The target is 30S ribosomal protein S17 from unclassified Euryarchaeota.

Target sequence: MDVPIPTAPCADPKCPFHGRLPVRGQMLEGVVVSTRMQNTVVIERQYLRYIRKYQRYEKRTHRMNVHAPPCLGLQIGHRVLAMECRPLGKTVHFVAIHNQGVAG

Starting nanobody, numbered sequentially along the chain: QVQLVESGGGLVQSGDSLRLSCTASGRSISNMYMGWYRQAPGKRRELVADIGLFGSTIYADSVKGRFTISRDNTKDTVYLQMNSLKPEDTAVYYCNAYDILDRRNYWGKGTQVTVSS

Co-folded model of the target and the binder:
């Protein structure tokens, strides 16, 4: 993974850098829109869906829960990269790996 | 409030190149998905190119290999480099920004591109 390793330490066992959580598979980008949950953020991303019937793209958005290691310091408005991991909960299948608003 | 201003349109001949610019004011575009759309007379507005937060791009099939979208977040500007222009590319080109945090689409007023044969 070619993202910088965070300099802030953390004790989160689910941190891909400081804990034991392996990551692989799909990588997604998004913007943090909620930090109300403990160690979990909500990100929102826009994507384009091709509609074959009309031969055009439609804009769609998607919100998802992402595990947020404390070392990344995620806050609302930060641009983040997340990677797929084992299920950490019913709705949490991704973990943040990079915070563009925080230089690593 | 975000305002988008397009520039760089004009009348050119088939095979020529143009570069469109779209400058945002009001807020940084860093958290916005940016794109270019176009509308020819009598047709629906269609996607030309889209660029994501970290620079990933999507192009309409009709422009792949000829057009390049790019963004410069330090200047709050998005570009569309249009090469090998064809008469079929004649349209009003619109800049679009989607701001995730306020969940609003912003549109410019458009710039005319006319390609003569």

All structures and binding effects described here were computed, not measured.

The first variant was p.Tyr98Phe + p.Leu101Trp, in CDR3. Tyr98 hydrogen-bonded to the target's Glu44 and lay against Gln46 and Thr61, while Leu101 touched target Val31 and Gly77. The variant was predicted to be a far weaker binder than its parent, the starting design. It had no reliable pose, and either the missing hydroxyl or the bulky indole could have been responsible.

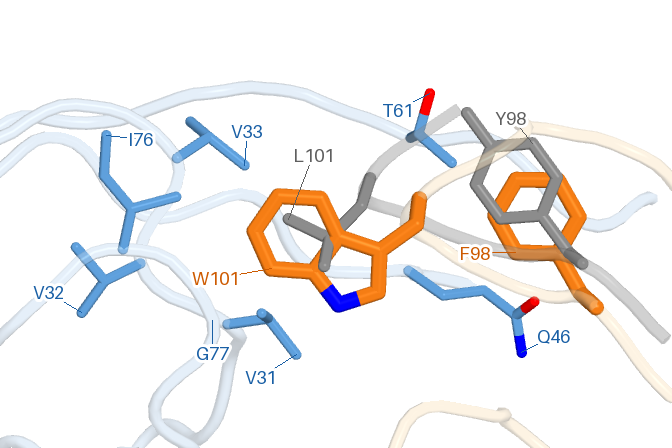
p.Tyr98Phe + p.Leu101Trp, with old side chains gray, new ones orange and target residues, including Val31, Gln46 and Thr61, blue. Dashes in these pictures mark polar contacts in a single prediction; the text counts only contacts that most of the models share.

In p.Ile58Arg + p.Arg103Asp, the original CDR2 isoleucine rested on the target's Leu48 and Tyr57, and the CDR3 arginine formed a salt bridge with target Glu44, near Arg63. The edits brought a steep decline in predicted binding and left the pose uncertain. Charge on a hydrophobic patch and an acid facing Glu44 were both plausible causes.

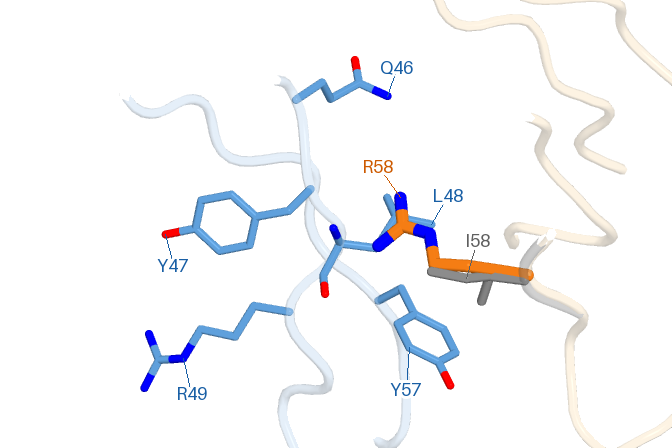
p.Ile58Arg laid onto the parent's pose, near target Leu48 and Tyr57.

The edit p.Asn96Asp changed a CDR3 residue that hydrogen-bonded to the target's Lys59. The nanobody was expected to bind about as tightly, and the parent stayed. Asp96 and the binder's Asp50 both formed salt bridges with that lysine, but binder Asn105 lost its hydrogen bond to it, perhaps cancelling the gain.

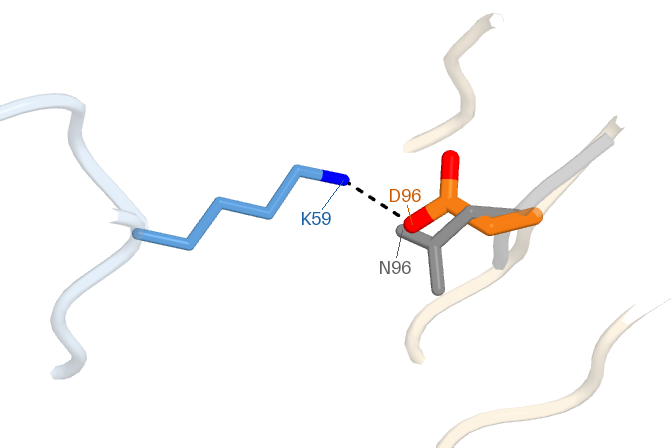
p.Asn96Asp beside target Lys59.

Next came p.Tyr33Asp, in CDR1. The tyrosine hydrogen-bonded to the target's Glu29 and the backbone of Gln46, and packed against Arg45 and Gln46. The nanobody ended up a much weaker predicted binder, with no dependable placement. Aspartate probably left the ring's space empty while bringing negative charge toward Glu29.

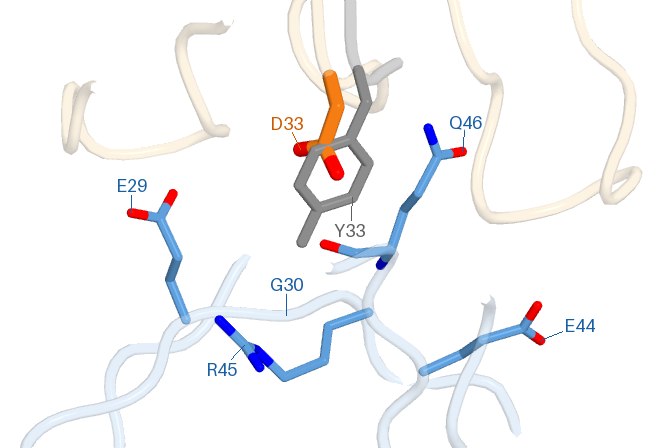
p.Tyr33Asp near target Glu29, Arg45 and Gln46.

The variant p.Asn31Tyr + p.Tyr33Thr + p.Asn96Ile replaced the same tyrosine and two asparagines, which hydrogen-bonded to the target's Gly77 backbone and Lys59, respectively. It was modelled as a far weaker binder. No convincing complex emerged, and with three hydrogen-bonding residues changed together, none could be singled out.

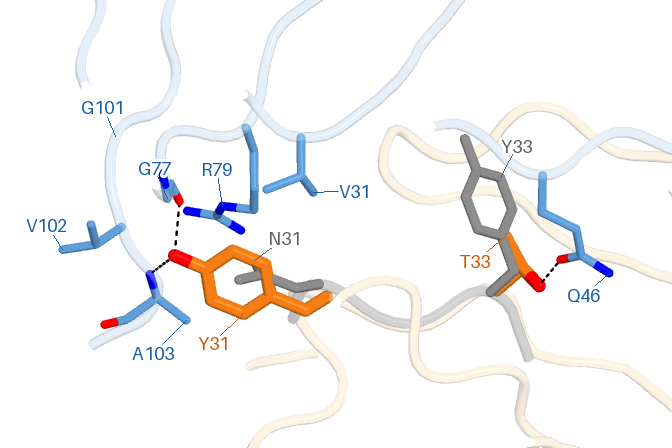
p.Asn31Tyr + p.Tyr33Thr near target Val31, Gln46 and Gly77.

In p.Ser30Arg + p.Tyr33Phe + p.Ile58Leu, the serine in CDR1 had touched the target's Arg79, the tyrosine had spanned Glu29 and Gln46, and the isoleucine had covered Leu48 and Tyr57. Predicted binding fell sharply, and the pose was unresolved. Phenylalanine keeps the ring but cannot donate a hydrogen bond to Glu29, which may have contributed.

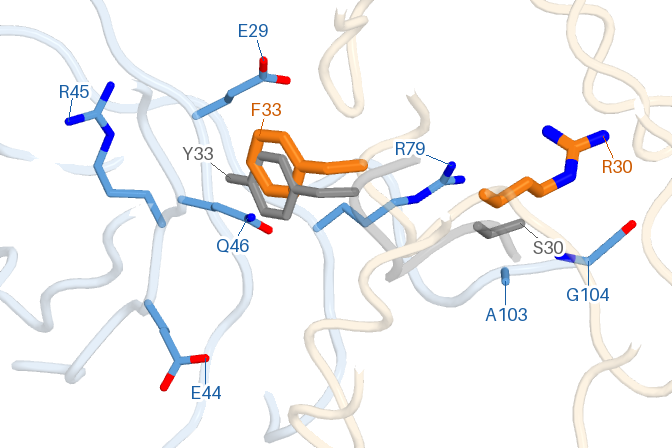
p.Ser30Arg + p.Tyr33Phe near target Glu29, Gln46 and Arg79.

The combination p.Asn31Tyr + p.Leu101Asp + p.Arg103Glu altered two residues touching the target's Gly77, along with the partner of its Glu44. The nanobody was expected to bind much less tightly and could not be placed reliably. Acids beside target Val31 and Glu44 may both have been unwelcome, though the new tyrosine was also a suspect.

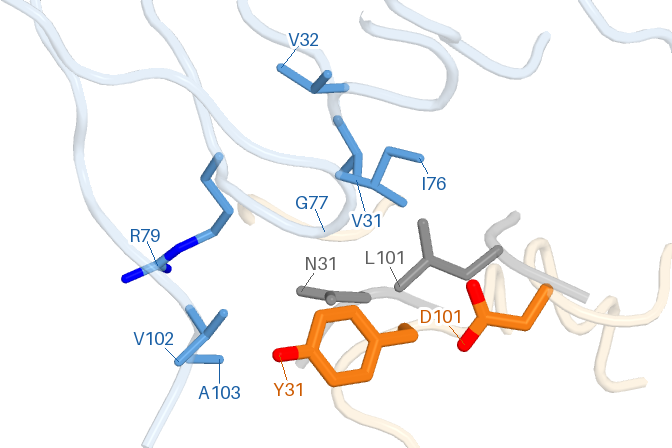
p.Asn31Tyr + p.Leu101Asp near target Val31, Gly77 and Arg79.

The pair p.Asn31Gln + p.Phe54Asp lengthened the amide bonded to target Gly77 and replaced a CDR2 ring lying against the target's Glu29, Arg79, Val80, Leu81 and Gln100. The backbone of Phe54 also hydrogen-bonded to Glu29. The result was a far weaker predicted binder without a settled pose. A small acid probably suited that partly hydrophobic surface poorly, although its effect was not isolated.

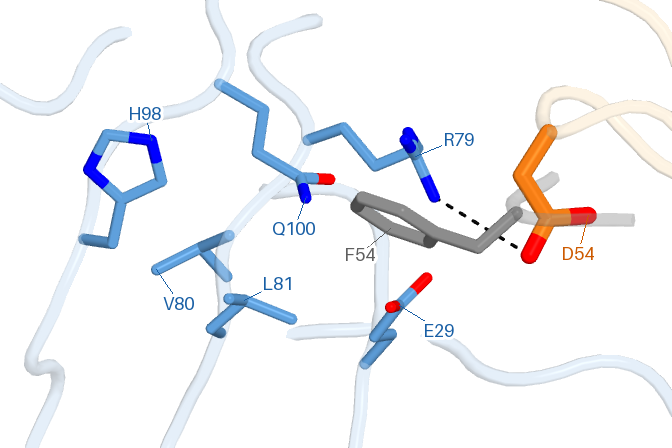
p.Phe54Asp near target Glu29, Arg79 and Leu81.

With p.Ser30Arg + p.Ser56His, one serine had leaned on the target's Arg79, while the other, in CDR2, only grazed Glu29. This variant was predicted to be a stronger binder and became the parent. Arg30 packed against target Arg79 despite their shared charge, and reached Val102, hydrogen-bonding to its backbone. His56 made no lasting contact, and binder Leu101 slipped off target Val31. The added reach may have helped, but neither edit was tested alone here.

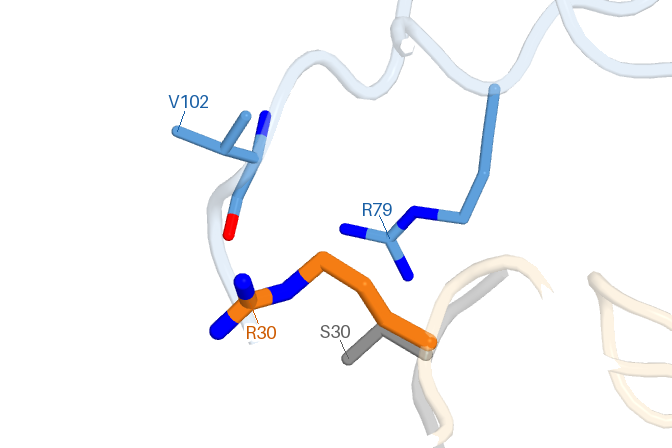
p.Ser30Arg beside target Arg79 and Val102.

The variant p.Arg30Ser + p.Asn105Asp withdrew that arginine from the target's Arg79 and Val102 and changed a CDR3 asparagine hydrogen-bonded to target Lys59. Predicted binding declined, so the parent stayed. Asp105 formed a salt bridge with Lys59, while Ser30 touched only Arg79. The new ion pair may not have made up for the lost Val102 contact.

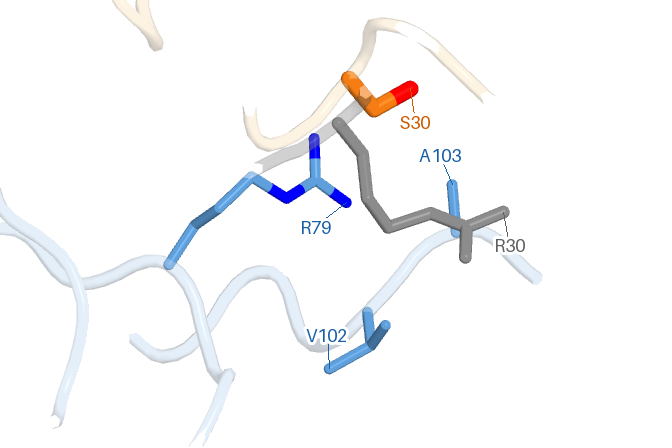
p.Arg30Ser near target Arg79 and Val102.

The single edit p.Ile100Gly removed a CDR3 side chain that sat against the target's Val31, Glu44 and Arg45. The nanobody was expected to bind far more tightly, and this became the parent. The Gly100 backbone hydrogen-bonded to target Arg63. Binder Asn31, Leu47 and Asp50 gained contacts with target Arg79, Leu48 and Gln46, respectively, while Asn31 left target Val31 and Tyr33 stopped packing against Glu29. Less bulk or more backbone freedom probably let the whole interface settle differently.

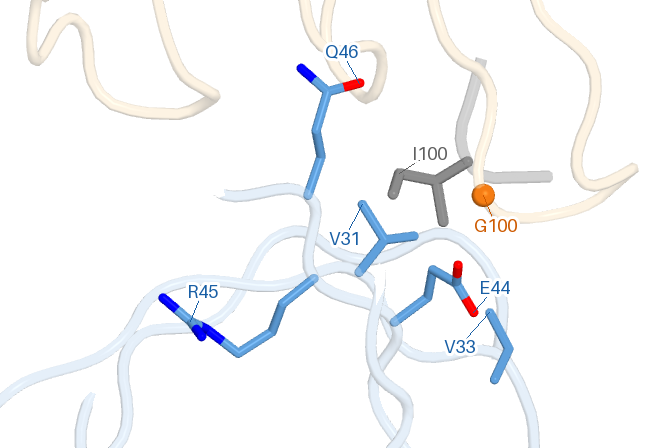
p.Ile100Gly near target Val31, Glu44 and Arg45.

Then p.Arg30Ser was tried alone, at a point when the arginine touched the target's Arg79 and Val102 through Gly104. Predicted binding was essentially unchanged, and the parent was retained. Serine hydrogen-bonded to the target's Val102 backbone, suggesting that the long side chain was dispensable in this setting.

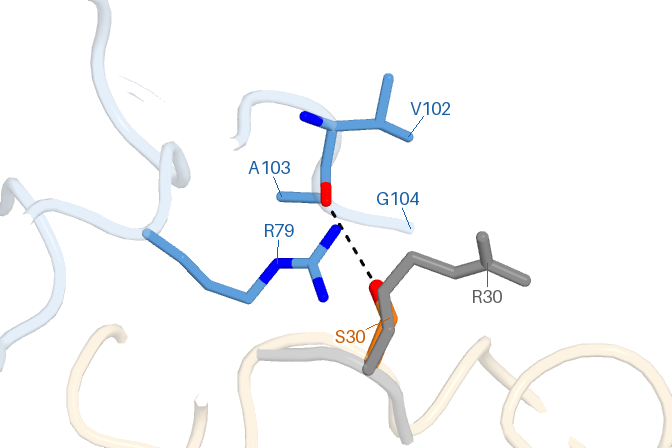
p.Arg30Ser near target Arg79, Val102, Ala103 and Gly104.

In p.Arg30Ser + p.Phe54Leu, the same reversion accompanied replacement of the ring on the target's Leu81 patch, where it now also touched His98. The variant was computed to be a much weaker binder, with no trustworthy pose. Since the reversion alone was neutral, leucine was the likely cause, being hydrophobic but lacking a broad, flat face.

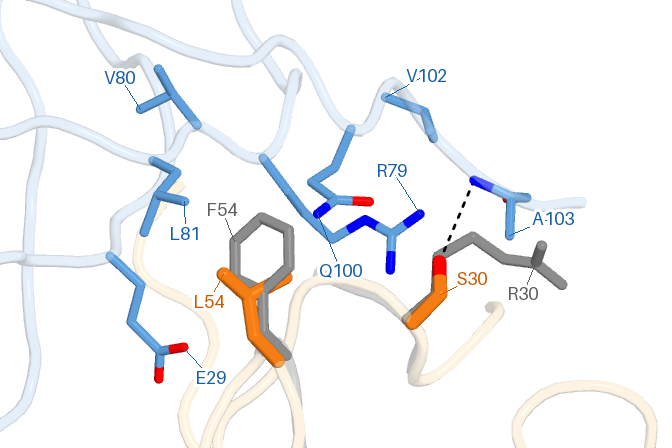
p.Arg30Ser + p.Phe54Leu near target Glu29, Arg79 and Leu81.

The set p.Arg30Ser + p.Tyr33Trp + p.Asn105Asp changed the arginine beside target Arg79, the tyrosine touching target Glu29, Arg45 and Gln46, and the asparagine bonded to target Lys59. Predicted binding improved, and all three edits were carried forward. Trp33 hydrogen-bonded to Glu29 and the Gln46 backbone and extended its packing to target Gly30 and Val31. Asp105 paired with Lys59, and Ser30 bonded to the Val102 backbone. The indole plausibly helped by offering both a donor and more surface, but its share could not be separated from the aspartate's.

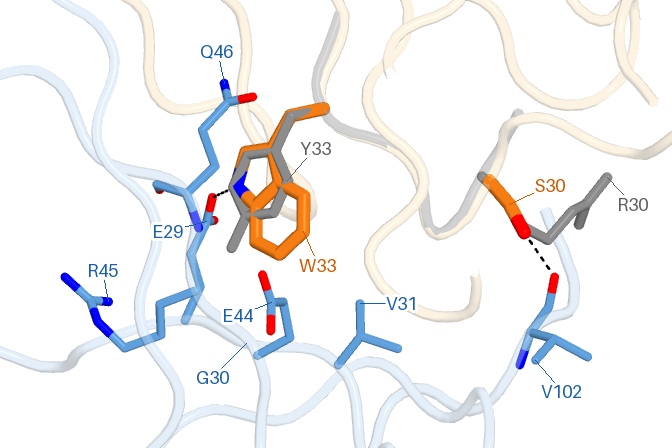
p.Arg30Ser + p.Tyr33Trp near target Glu29, Val31, Gln46 and Val102.

The edit p.Phe54His exchanged the ring that covered the target's Val80, Leu81 and their neighbours. The nanobody was expected to bind far less tightly, and its position became uncertain. Imidazole is smaller and more polar than a phenyl ring, so aromatic character alone was apparently insufficient.

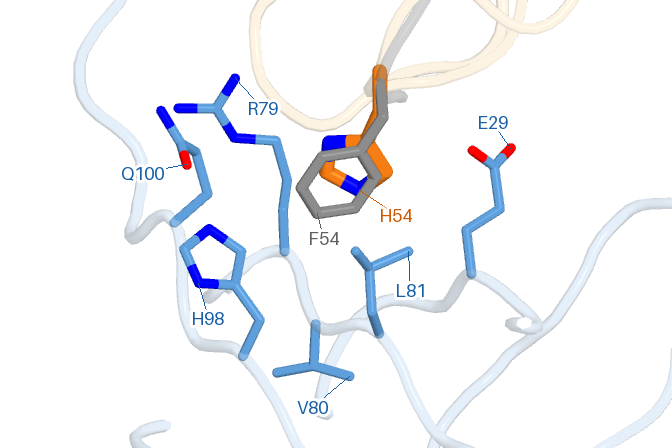
p.Phe54His laid onto the parent's pose, near target Arg79, Leu81 and His98.

For p.Asn31Thr + p.Arg103Asn + p.Asp105Asn, the old residues had touched the target's Gly77 and Arg79, Arg63, and Lys59, respectively. The nanobody ended up a much weaker predicted binder, although it kept a pose. Thr31 retained only target Arg79, Asn103 merely brushed Glu44, and Asn105 had no steady partner. Binder Gly100 lost its bond to Arg63 and Leu101 left target Val33, while Ser30 switched from the Val102 backbone to that of Ala103. These losses probably outweighed a new backbone bond from binder Leu53 to Arg79.

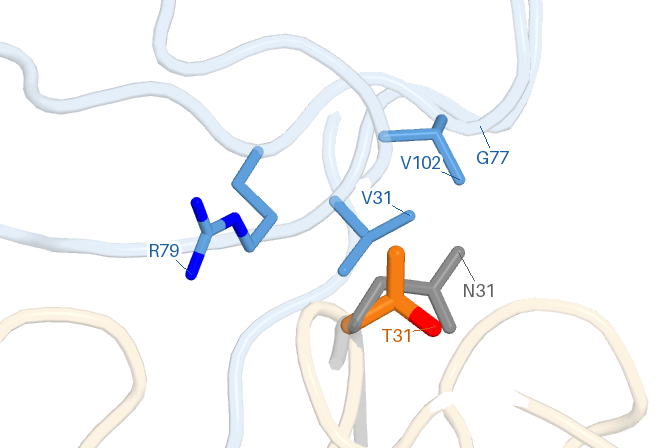
p.Asn31Thr near target Gly77 and Arg79.

The variant p.Phe54Val + p.Tyr98Asn + p.Arg103Leu replaced the ring on target Leu81, the tyrosine bonded to target Glu44, and the arginine against target Arg63. It was predicted to be a far weaker binder, and no clear binding mode remained. Losing two aromatic surfaces was a likely reason, though the three edits could not be disentangled.

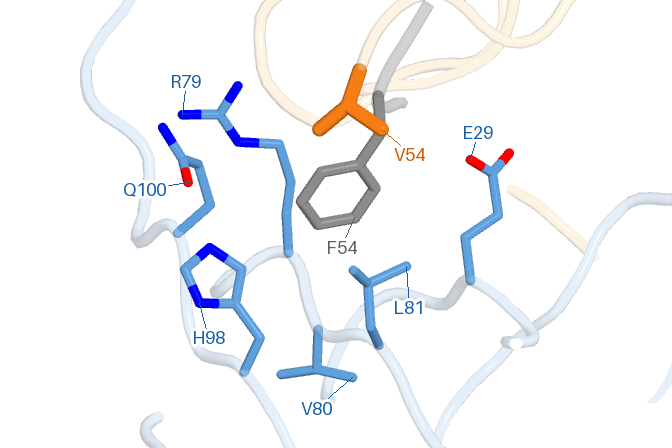
p.Phe54Val laid onto the parent's pose, near target Glu29, Arg79 and Leu81.

In p.Leu53Asn + p.Leu101Arg + p.Asp105Val, the CDR2 leucine had packed on the target's Glu29 through Val31 and Arg79, with a backbone bond to Glu29. Leu101 had touched target Val31, Val33 and Gly77, and Asp105 had paired with Lys59. Predicted binding dropped steeply, leaving no credible pose. Polar groups facing the valines and the missing salt bridge could each have contributed.

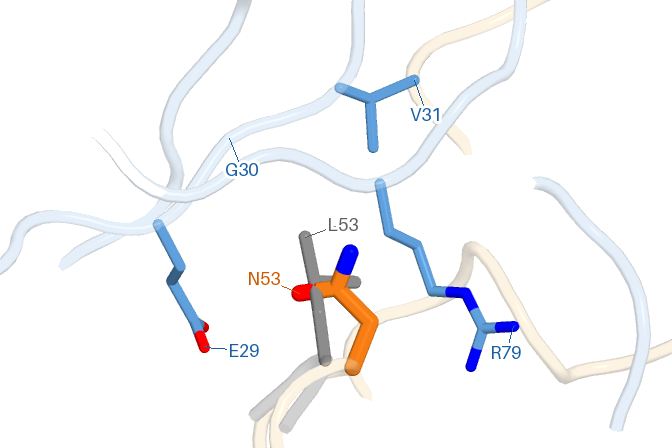
p.Leu53Asn laid onto the parent's pose, near target Glu29, Gly30 and Val31.

The best design overall carried p.Tyr33Trp + p.Ser56His + p.Ile100Gly + p.Asn105Asp, with Ser30 restored. It had a confidently modelled interface and was predicted to bind far better than the start.

Final sequence: QVQLVESGGGLVQSGDSLRLSCTASGRSISNMWMGWYRQAPGKRRELVADIGLFGHTIYADSVKGRFTISRDNTKDTVYLQMNSLKPEDTAVYYCNAYDGLDRRDYWGKGTQVTVSS

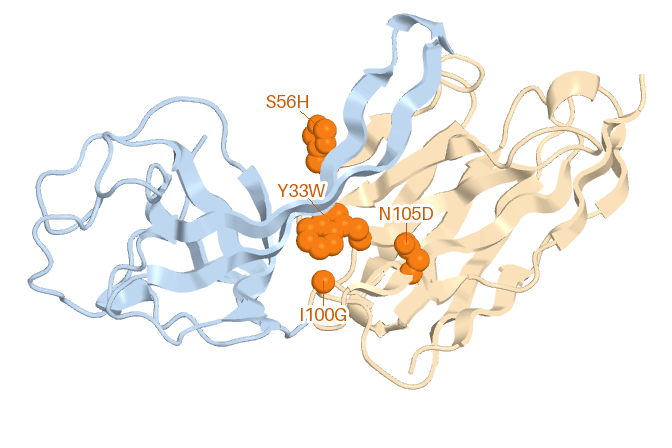
The final complex, with the target pale blue, the binder pale orange and side chains differing from the start as orange spheres.

Against this target, the predictions favored phenylalanine at binder position 54, on the target's Leu81 patch, and a large aromatic hydrogen-bond donor at 33, between target Glu29 and Gln46. They favored glycine over isoleucine at 100, the clearest single gain, with its backbone bonding to target Arg63. The best design also kept hydrophobic Leu53 and Leu101 on target Val31, Ile58 on Leu48 and Tyr57, Asn31 bonded to Gly77, Tyr98 bonded to Glu44, and Arg103 against Arg63, although those positions were changed only in combinations. Target Lys59 accepted amide or acidic partners at 96 and 105, but a salt bridge did not guarantee a predicted gain, and position 30 took serine or arginine. The predictions argued against smaller or more polar residues at 54 and an acid at 33, and, less conclusively, against putting charge on the hydrophobic contacts.